Fitting a nanobody to a greasy patch among charged residues

Exposed phenylalanine and leucine side chains sit among glutamates, aspartates and arginines at this site on a bacterial MmcQ/YjbR family DNA-binding protein. A binder has to negotiate both kinds of chemistry, since burying oily surface is favorable while stripping water from a charge is costly. All the structures and outcomes here come from computation, and none has been measured.

The target sequence: MAIKRRNYDRGAKTIQPSDHLHTVRNLALSLPAVEEGTSYGTPAFRIKGKLLARLLEDGVTLVLRMDYETRDFLMQFDPDVYYITDHYRNAPYVLVRLSAVDPKELLEHLERAWRSCAPKKLLDGYSPSWSFESES

The starting nanobody: QVQLVESGGGVVQPGRSLRLSCAASGFTYGFAFMGWYRQAPGKQRELVASIRSVLGSANYADSVKGRFTISRDNSKNTMYLQMNSLKPEDTAVYYCAKLVLLGRSSKIYWGQGTQVTVSS

The predicted pose of the binder on its target:
């Protein structure tokens, strides 16, 4: 009886904002020296004080650090996942629809953001969980 | 070393179909997006369709939704664009493109283009 009731509640098809937070948290905190805090009242992830990502108040949108050129290409190639509002026009961030992004893809973006902010000693010791083309 | 080679363009009547192919070689990246752009004379190049390299999800411009289908065959390193119910306004040079994420930056690679002409 009790086990069936607990599993029934776990089996509900309603997607909660906390499910997205758990996904982002697990991925972001897998990166060396990344710390969780808050930004404007929502969860935020930083390395050495630099913001990598934060959740918006809706719990389903991630603000993710990204260079302007990469952001523009992703918004063009996959507008169902990536976008900005006017607020972010001149800030190096993209908005990510968490219900639509693949977690492996999200980790790759978080790793890229982390690389842009991490001190050299952490970069030298890091082996990514996925392959990427290194610049030569 | 990195190459994108388009084929399958031609001249067809309105309502007919064409299938474009884009063969990719020389890429060693694990994560990328691929897509088809087109450019008509005097117009800006525009994205027609895109597909993720891993997941296969696709995105389309509104003007081609329901008529064009992007797909890929990973075993052949080839992307396709099936173009049905062609209209004169689809006349353009079609370019294969691949967006590659490089560490902290990105690069888009372009093919040489293939002409599609839809006319009576």
């Amino acid at each position: 009886m009790a086990i069936k009731r607990r599993n029934y509640d776990r089996g509900a098809k309603t997607i909660q904002p906390s499910d997205h937070l758990h996904t982002v948290r697990n991925l972001a905190l897998s990166l060396p020296a990344v710390e969780e805090g808050t930004s404007y009242g929502t969860p935020a992830f930083r390395i050495k004080g630099k913001l990598l990502a934060r959740l918006l108040e809706d719990g389903v949108t991630l603000v993710l650090r990204m260079d302007y050129e990469t952001r523009d290409f992703l918004m063009q190639f996959d507008p169902d996942v990536y976008y900005i509002t006017d607020h972010y026009r001149n800030a190096p961030y993209v908005l990510v629809r968490l219900s639509a992004v693949d977690p492996k893809e999200l980790l790759e973006h978080l790793e890229r953001a982390w690389r842009s902010c991490a001190p050299k000693k952490l970069l030298d010791g890091y082996s990514p969980s996925w392959s990427f083309e290194s610049e030569s | 070393q990195v190459q994108l080679v388009e084929s399958g363009g031609g001249v067809v009547q309105p309502g007919r179909s064409l299938r474009l192919s884009c063969a990719a070689s020389g890429f060693t990246y694990g994560f990328a997006f691929m897509g088809w752009y087109r450019q008509a004379p005097g117009k800006q190049r525009e994205l027609v369709a895109s597909i993720r390299s891993v997941l296969g999800s696709a995105n389309y411009a509104d003007s081609v939704k329901g008529r064009f289908t992007i797909s890929r065959d990973n075993s052949k390193n080839t992307m396709y664009l099936q173009m049905n119910s062609l209209k004169p306004e689809d006349t353009a040079v079609y370019y294969c493109a691949k967006l590659v994420l490089l560490g902290r930056s990105s690069k888009i690679y372009w093919g040489q283009g293939t002409q599609v002409t839809v006319s009576s």

Numbering runs sequentially along each chain, without an antibody scheme. Each variant is built from and compared with the parent, the best design so far.

The first variant, S50F in the binder's CDR2 loop, shows a large loss in predicted binding relative to the parent. The serine lies against target F77 and hydrogen-bonds to its backbone. With phenylalanine, no reliable binding arrangement emerges. The ring cannot make that bond and is probably too big for the space.

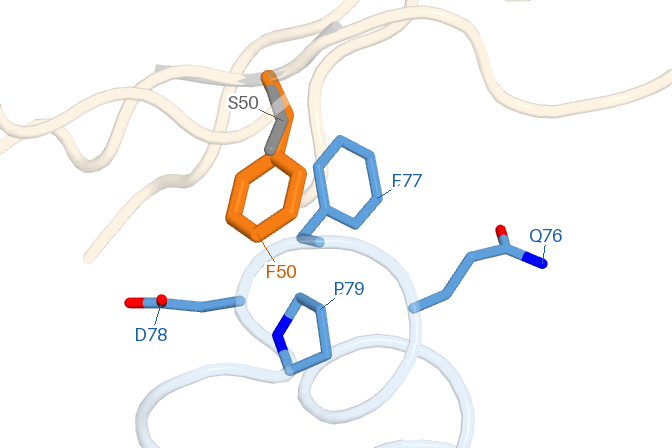
S50F laid onto the parent's pose near target Q76, F77, D78 and P79, with the old side chain gray, the new one orange and target residues blue. Each close-up shows one of several predicted models, with close polar atoms joined by dashes; the text counts only contacts that most of the models share.

The modelled binding of S106L, in CDR3, parallels the parent's. Serine hydrogen-bonds to target T70, whereas leucine rests against target E69 and F73. Binder F33 and L101 also pick up contacts with target D78 and L74, respectively. The added packing may simply offset the lost bond, and the parent stays.

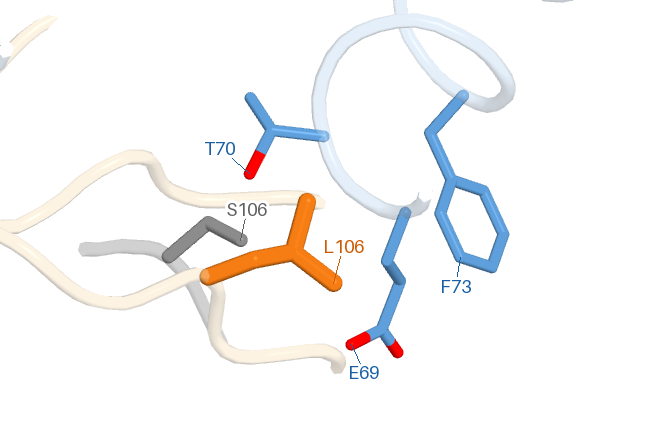
S106L near target E69, T70 and F73, with the old binder laid onto the new pose.

With S106T, the binder is predicted to hold the target about as tightly as before. Threonine retains a hydroxyl, along with the hydrogen bond and packing at target T70. Its extra methyl finds no new partner, and serine stays.

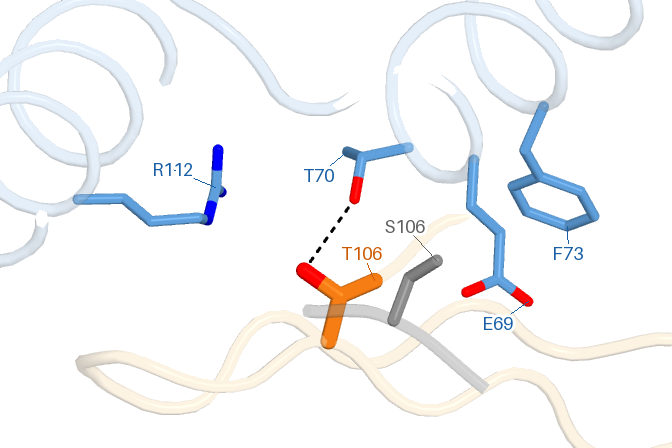
S106T beside target E69, T70, F73 and R112.

Together, R52F in CDR2 and I108L in CDR3 lower computed affinity sharply. In the parent, R52 forms salt bridges with target D78 and E105, and I108 lies against target F73 and F77. The variant cannot be placed with confidence. Removing the positive charge from between two acids is a plausible cause, though this pair alone cannot assign blame.

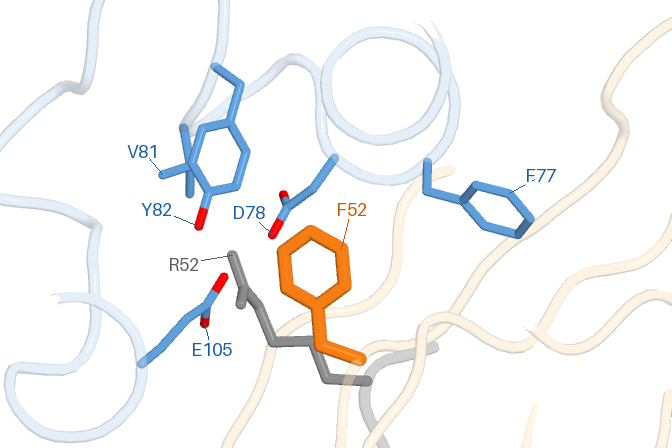
R52F laid onto the parent's pose near target F77, D78 and E105.

In silico, M34Q in CDR1 should leave affinity about where it is. Methionine only grazes target F77, as does the more polar glutamine, so the position seems to contribute little directly. The substitution is not kept.

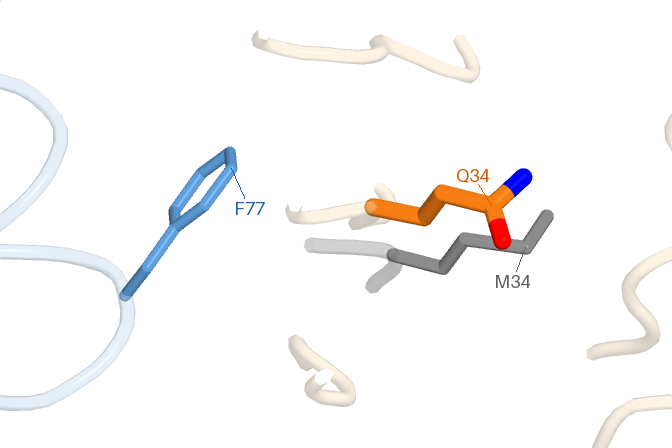
M34Q near target F77.

Introducing G103W into CDR3 leaves predicted affinity essentially unchanged. The glycine's backbone hydrogen bond to target R112 gives way to tryptophan packing against target R115 and F132. Meanwhile, binder Y37 loses its hydrogen bond to target Q76, and binder R104 its packing against R115. Gains and losses apparently cancel, and glycine remains.

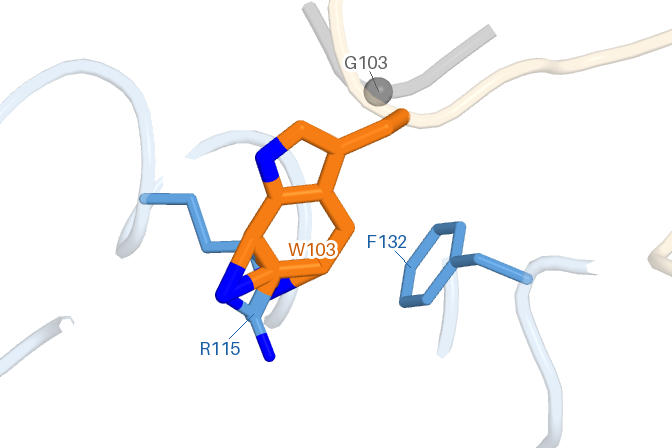
G103W beside target R115 and F132.

For T28N in CDR1 combined with R52E, the result is a loss in modelled binding. Binder T28 merely brushes target E133, while R52 pairs with target D78 and E105. The variant has no dependable pose, but a glutamate facing those acids would be expected to repel them, making R52E the likelier culprit.

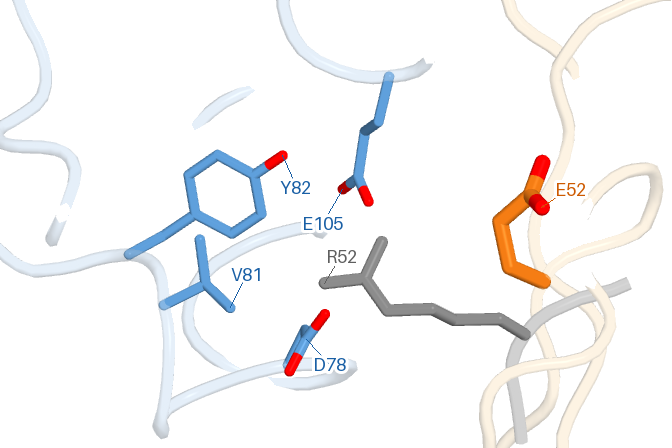
R52E near target D78, V81, Y82 and E105.

On its own, I108L outperforms the parent in predicted binding and is carried forward. Isoleucine touches target F73 and F77, whereas leucine here packs only against F73. Binder G103 also loses its bond to target R112, and binder R104 its packing against target R115. These contacts do not explain the gain, though leucine's different branching may fit better. The result does point to R52F as the problem in the earlier pair.

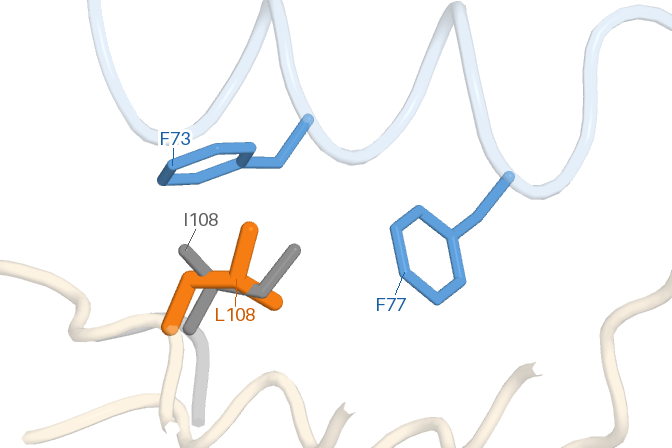
I108L beside target F73 and F77.

With R104Y in CDR3, the binder is expected to bind about as tightly as its new parent. Arginine skims target D67, R112 and L123. Tyrosine settles against target R115, and binder G103 regains its backbone bond to R112. These additions bring no clear benefit, so the parent stands.

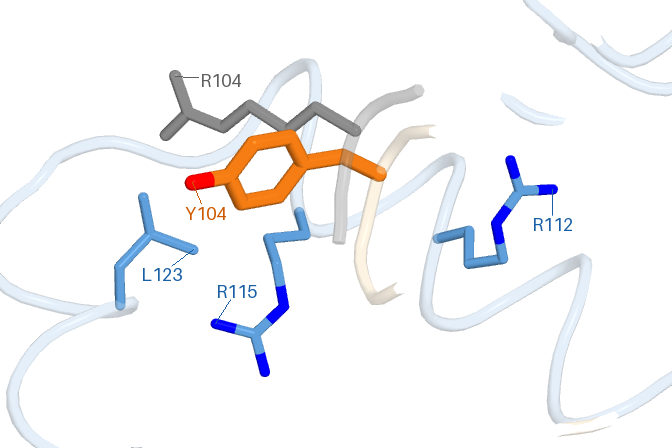
R104Y near target R112, R115 and L123.

Next door, S105G raises computed affinity and joins the parent. Both serine and glycine hydrogen-bond to target R112 through the backbone, so the contacts offer no explanation. Glycine can adopt backbone angles that other residues find awkward, which might let CDR3 sit with less strain.

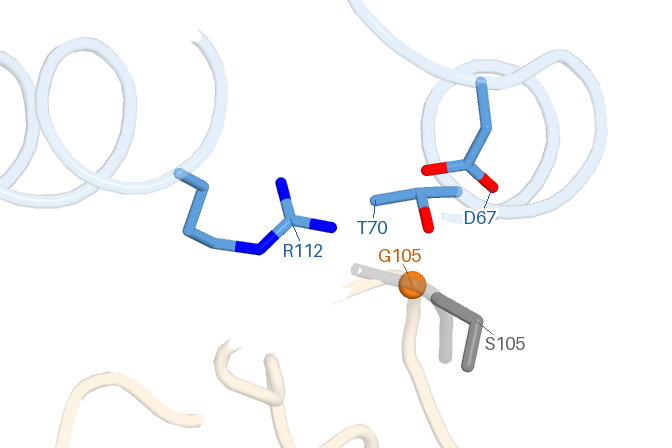
S105G near target D67, T70 and R112.

According to the calculation, L101D in CDR3 should lower affinity greatly. Leucine packs against target R112, but aspartate hardly reaches target R115, and the whole binder shifts. New contacts form with target D67, T70 and F73. However, binder S50 loses its bond to target F77, binder N59 leaves target P79, and binder L102 loses its backbone bond to R112. An acid might seem a natural partner for arginine, but this spot apparently needs nonpolar packing, which arginine's hydrocarbon stem can support.

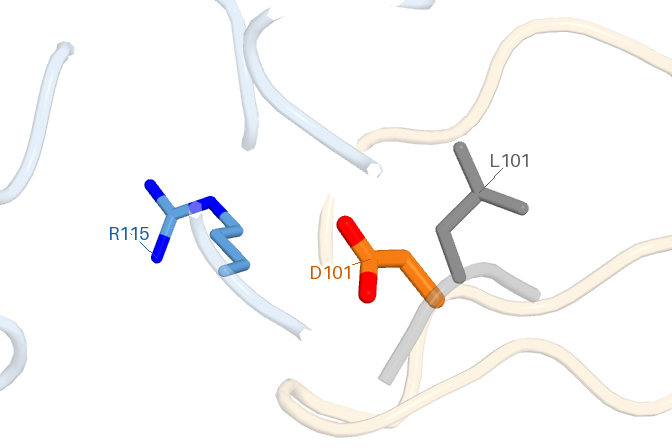
L101D near target R115, with the old binder laid onto the new pose.

Introducing T28Y and R52Y together decreases predicted affinity steeply. Binder T28 has only glancing contact with target S131 and E133, whereas R52 packs against target D78 and bridges to both D78 and E105. No trustworthy pose remains. Neither substitution is isolated, but tyrosine, like phenylalanine and glutamate, cannot replace those salt bridges.

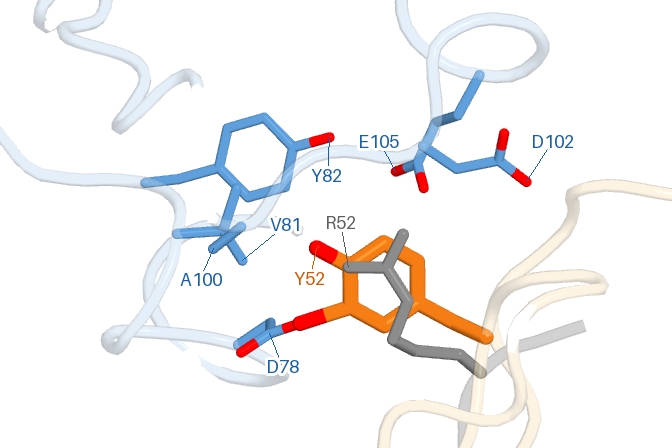
R52Y near target D78, A100, D102 and E105.

For G105A, modelled binding falls below the parent's. Glycine's backbone bond to target R112 fades to a faint touch with alanine. Binder L101 also stops packing against R112, and binder L55 against target D102. Since both serine and alanine trail glycine, even a small side chain may interfere with the loop's preferred shape.

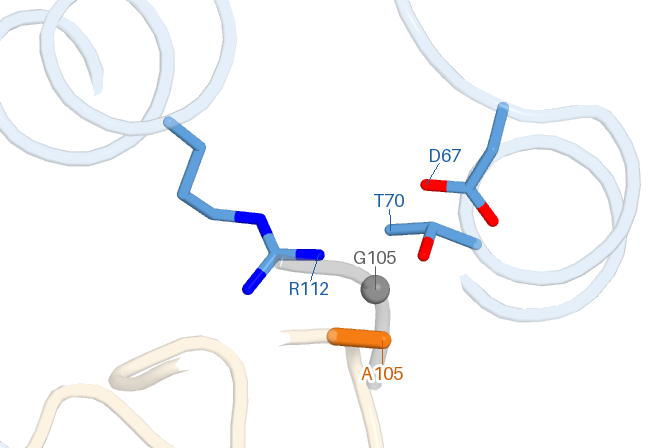
G105A near target D67, T70 and R112.

The CDR1 variant carrying T28R and F33L roughly matches the parent in predicted binding. Binder R28 gains a backbone hydrogen bond to target E133. Where F33 covers target L74, F77 and D78, the smaller leucine keeps only F77, and binder L55 loses its packing against target D102. The substitutions could each be neutral or could offset one another, and neither is kept.

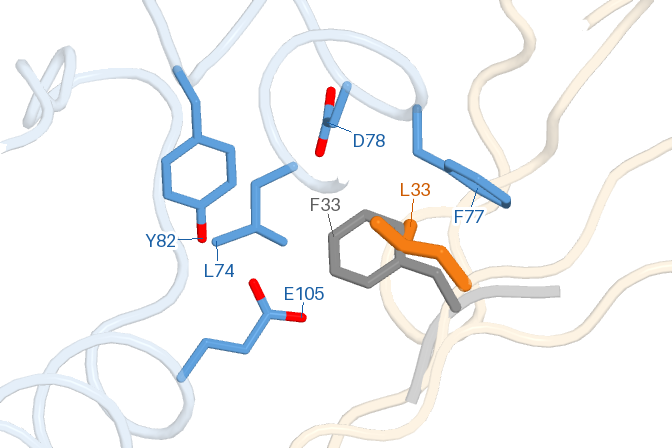
F33L beside target L74, F77 and D78.

With A32Y in CDR1 and R104Y in CDR3, the binder is predicted to bind more tightly, and both are carried forward. Position 32 makes no lasting target contact before or after. Binder R104 grazes target R112, R115 and L123, while Y104 has no consistent partner, and binder R52 loses its packing against target D78 but keeps its salt bridges. The contacts leave the gain unexplained, though an effect on loop shape is possible. R104Y alone was neutral in a different parent, so A32Y cannot take sole credit.

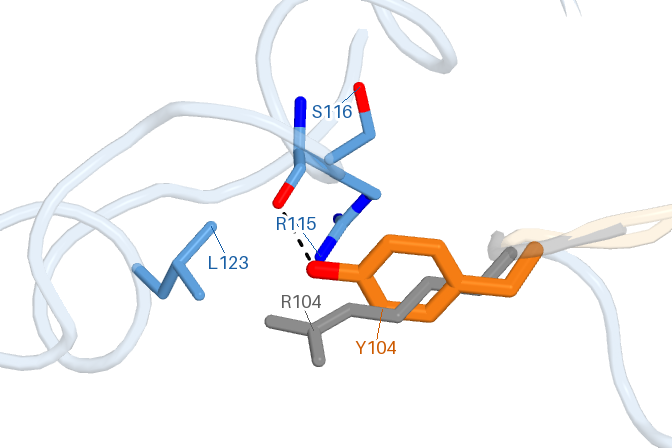
R104Y near target R115, S116 and L123.

That variant is the best design overall. It carries A32Y, R104Y, S105G and I108L, and its predicted binding is far better than the starting nanobody's, with a confidently modelled interface.

The final sequence: QVQLVESGGGVVQPGRSLRLSCAASGFTYGFYFMGWYRQAPGKQRELVASIRSVLGSANYADSVKGRFTISRDNSKNTMYLQMNSLKPEDTAVYYCAKLVLLGYGSKLYWGQGTQVTVSS

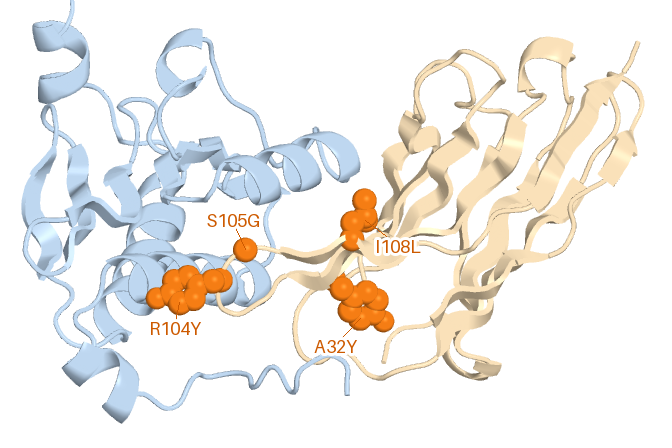
The whole final complex, with the target pale blue, the binder pale orange and the side chains that differ from the start as orange spheres.

For this target, the predictions favor a nonpolar cover over its F73, L74 and F77, supplied by binder F33, L99, L101 and L108 together with framework Y37 and L47. Leucine does better than isoleucine at 108. Polar contacts surround that cover: binder Y37 bonds to target Q76, the small S50 to the backbone of target F77, and the positively charged R52 pairs with target D78 and E105. Near target R112, the favored CDR3 offers leucine packing from 101, backbone hydrogen bonds from 101 and 102, and a glycine at 105.

Binder positions 34, 103 and 106 tolerate the replacements tried, and tyrosines at 32 and 104 are favored as a pair despite making no sustained contact with the target. The predictions argue against a bulky ring at 50, an acid at 101 and a side chain at 105. They also favor keeping arginine at 52, since every variant that replaces it fares worse, albeit always alongside a second substitution.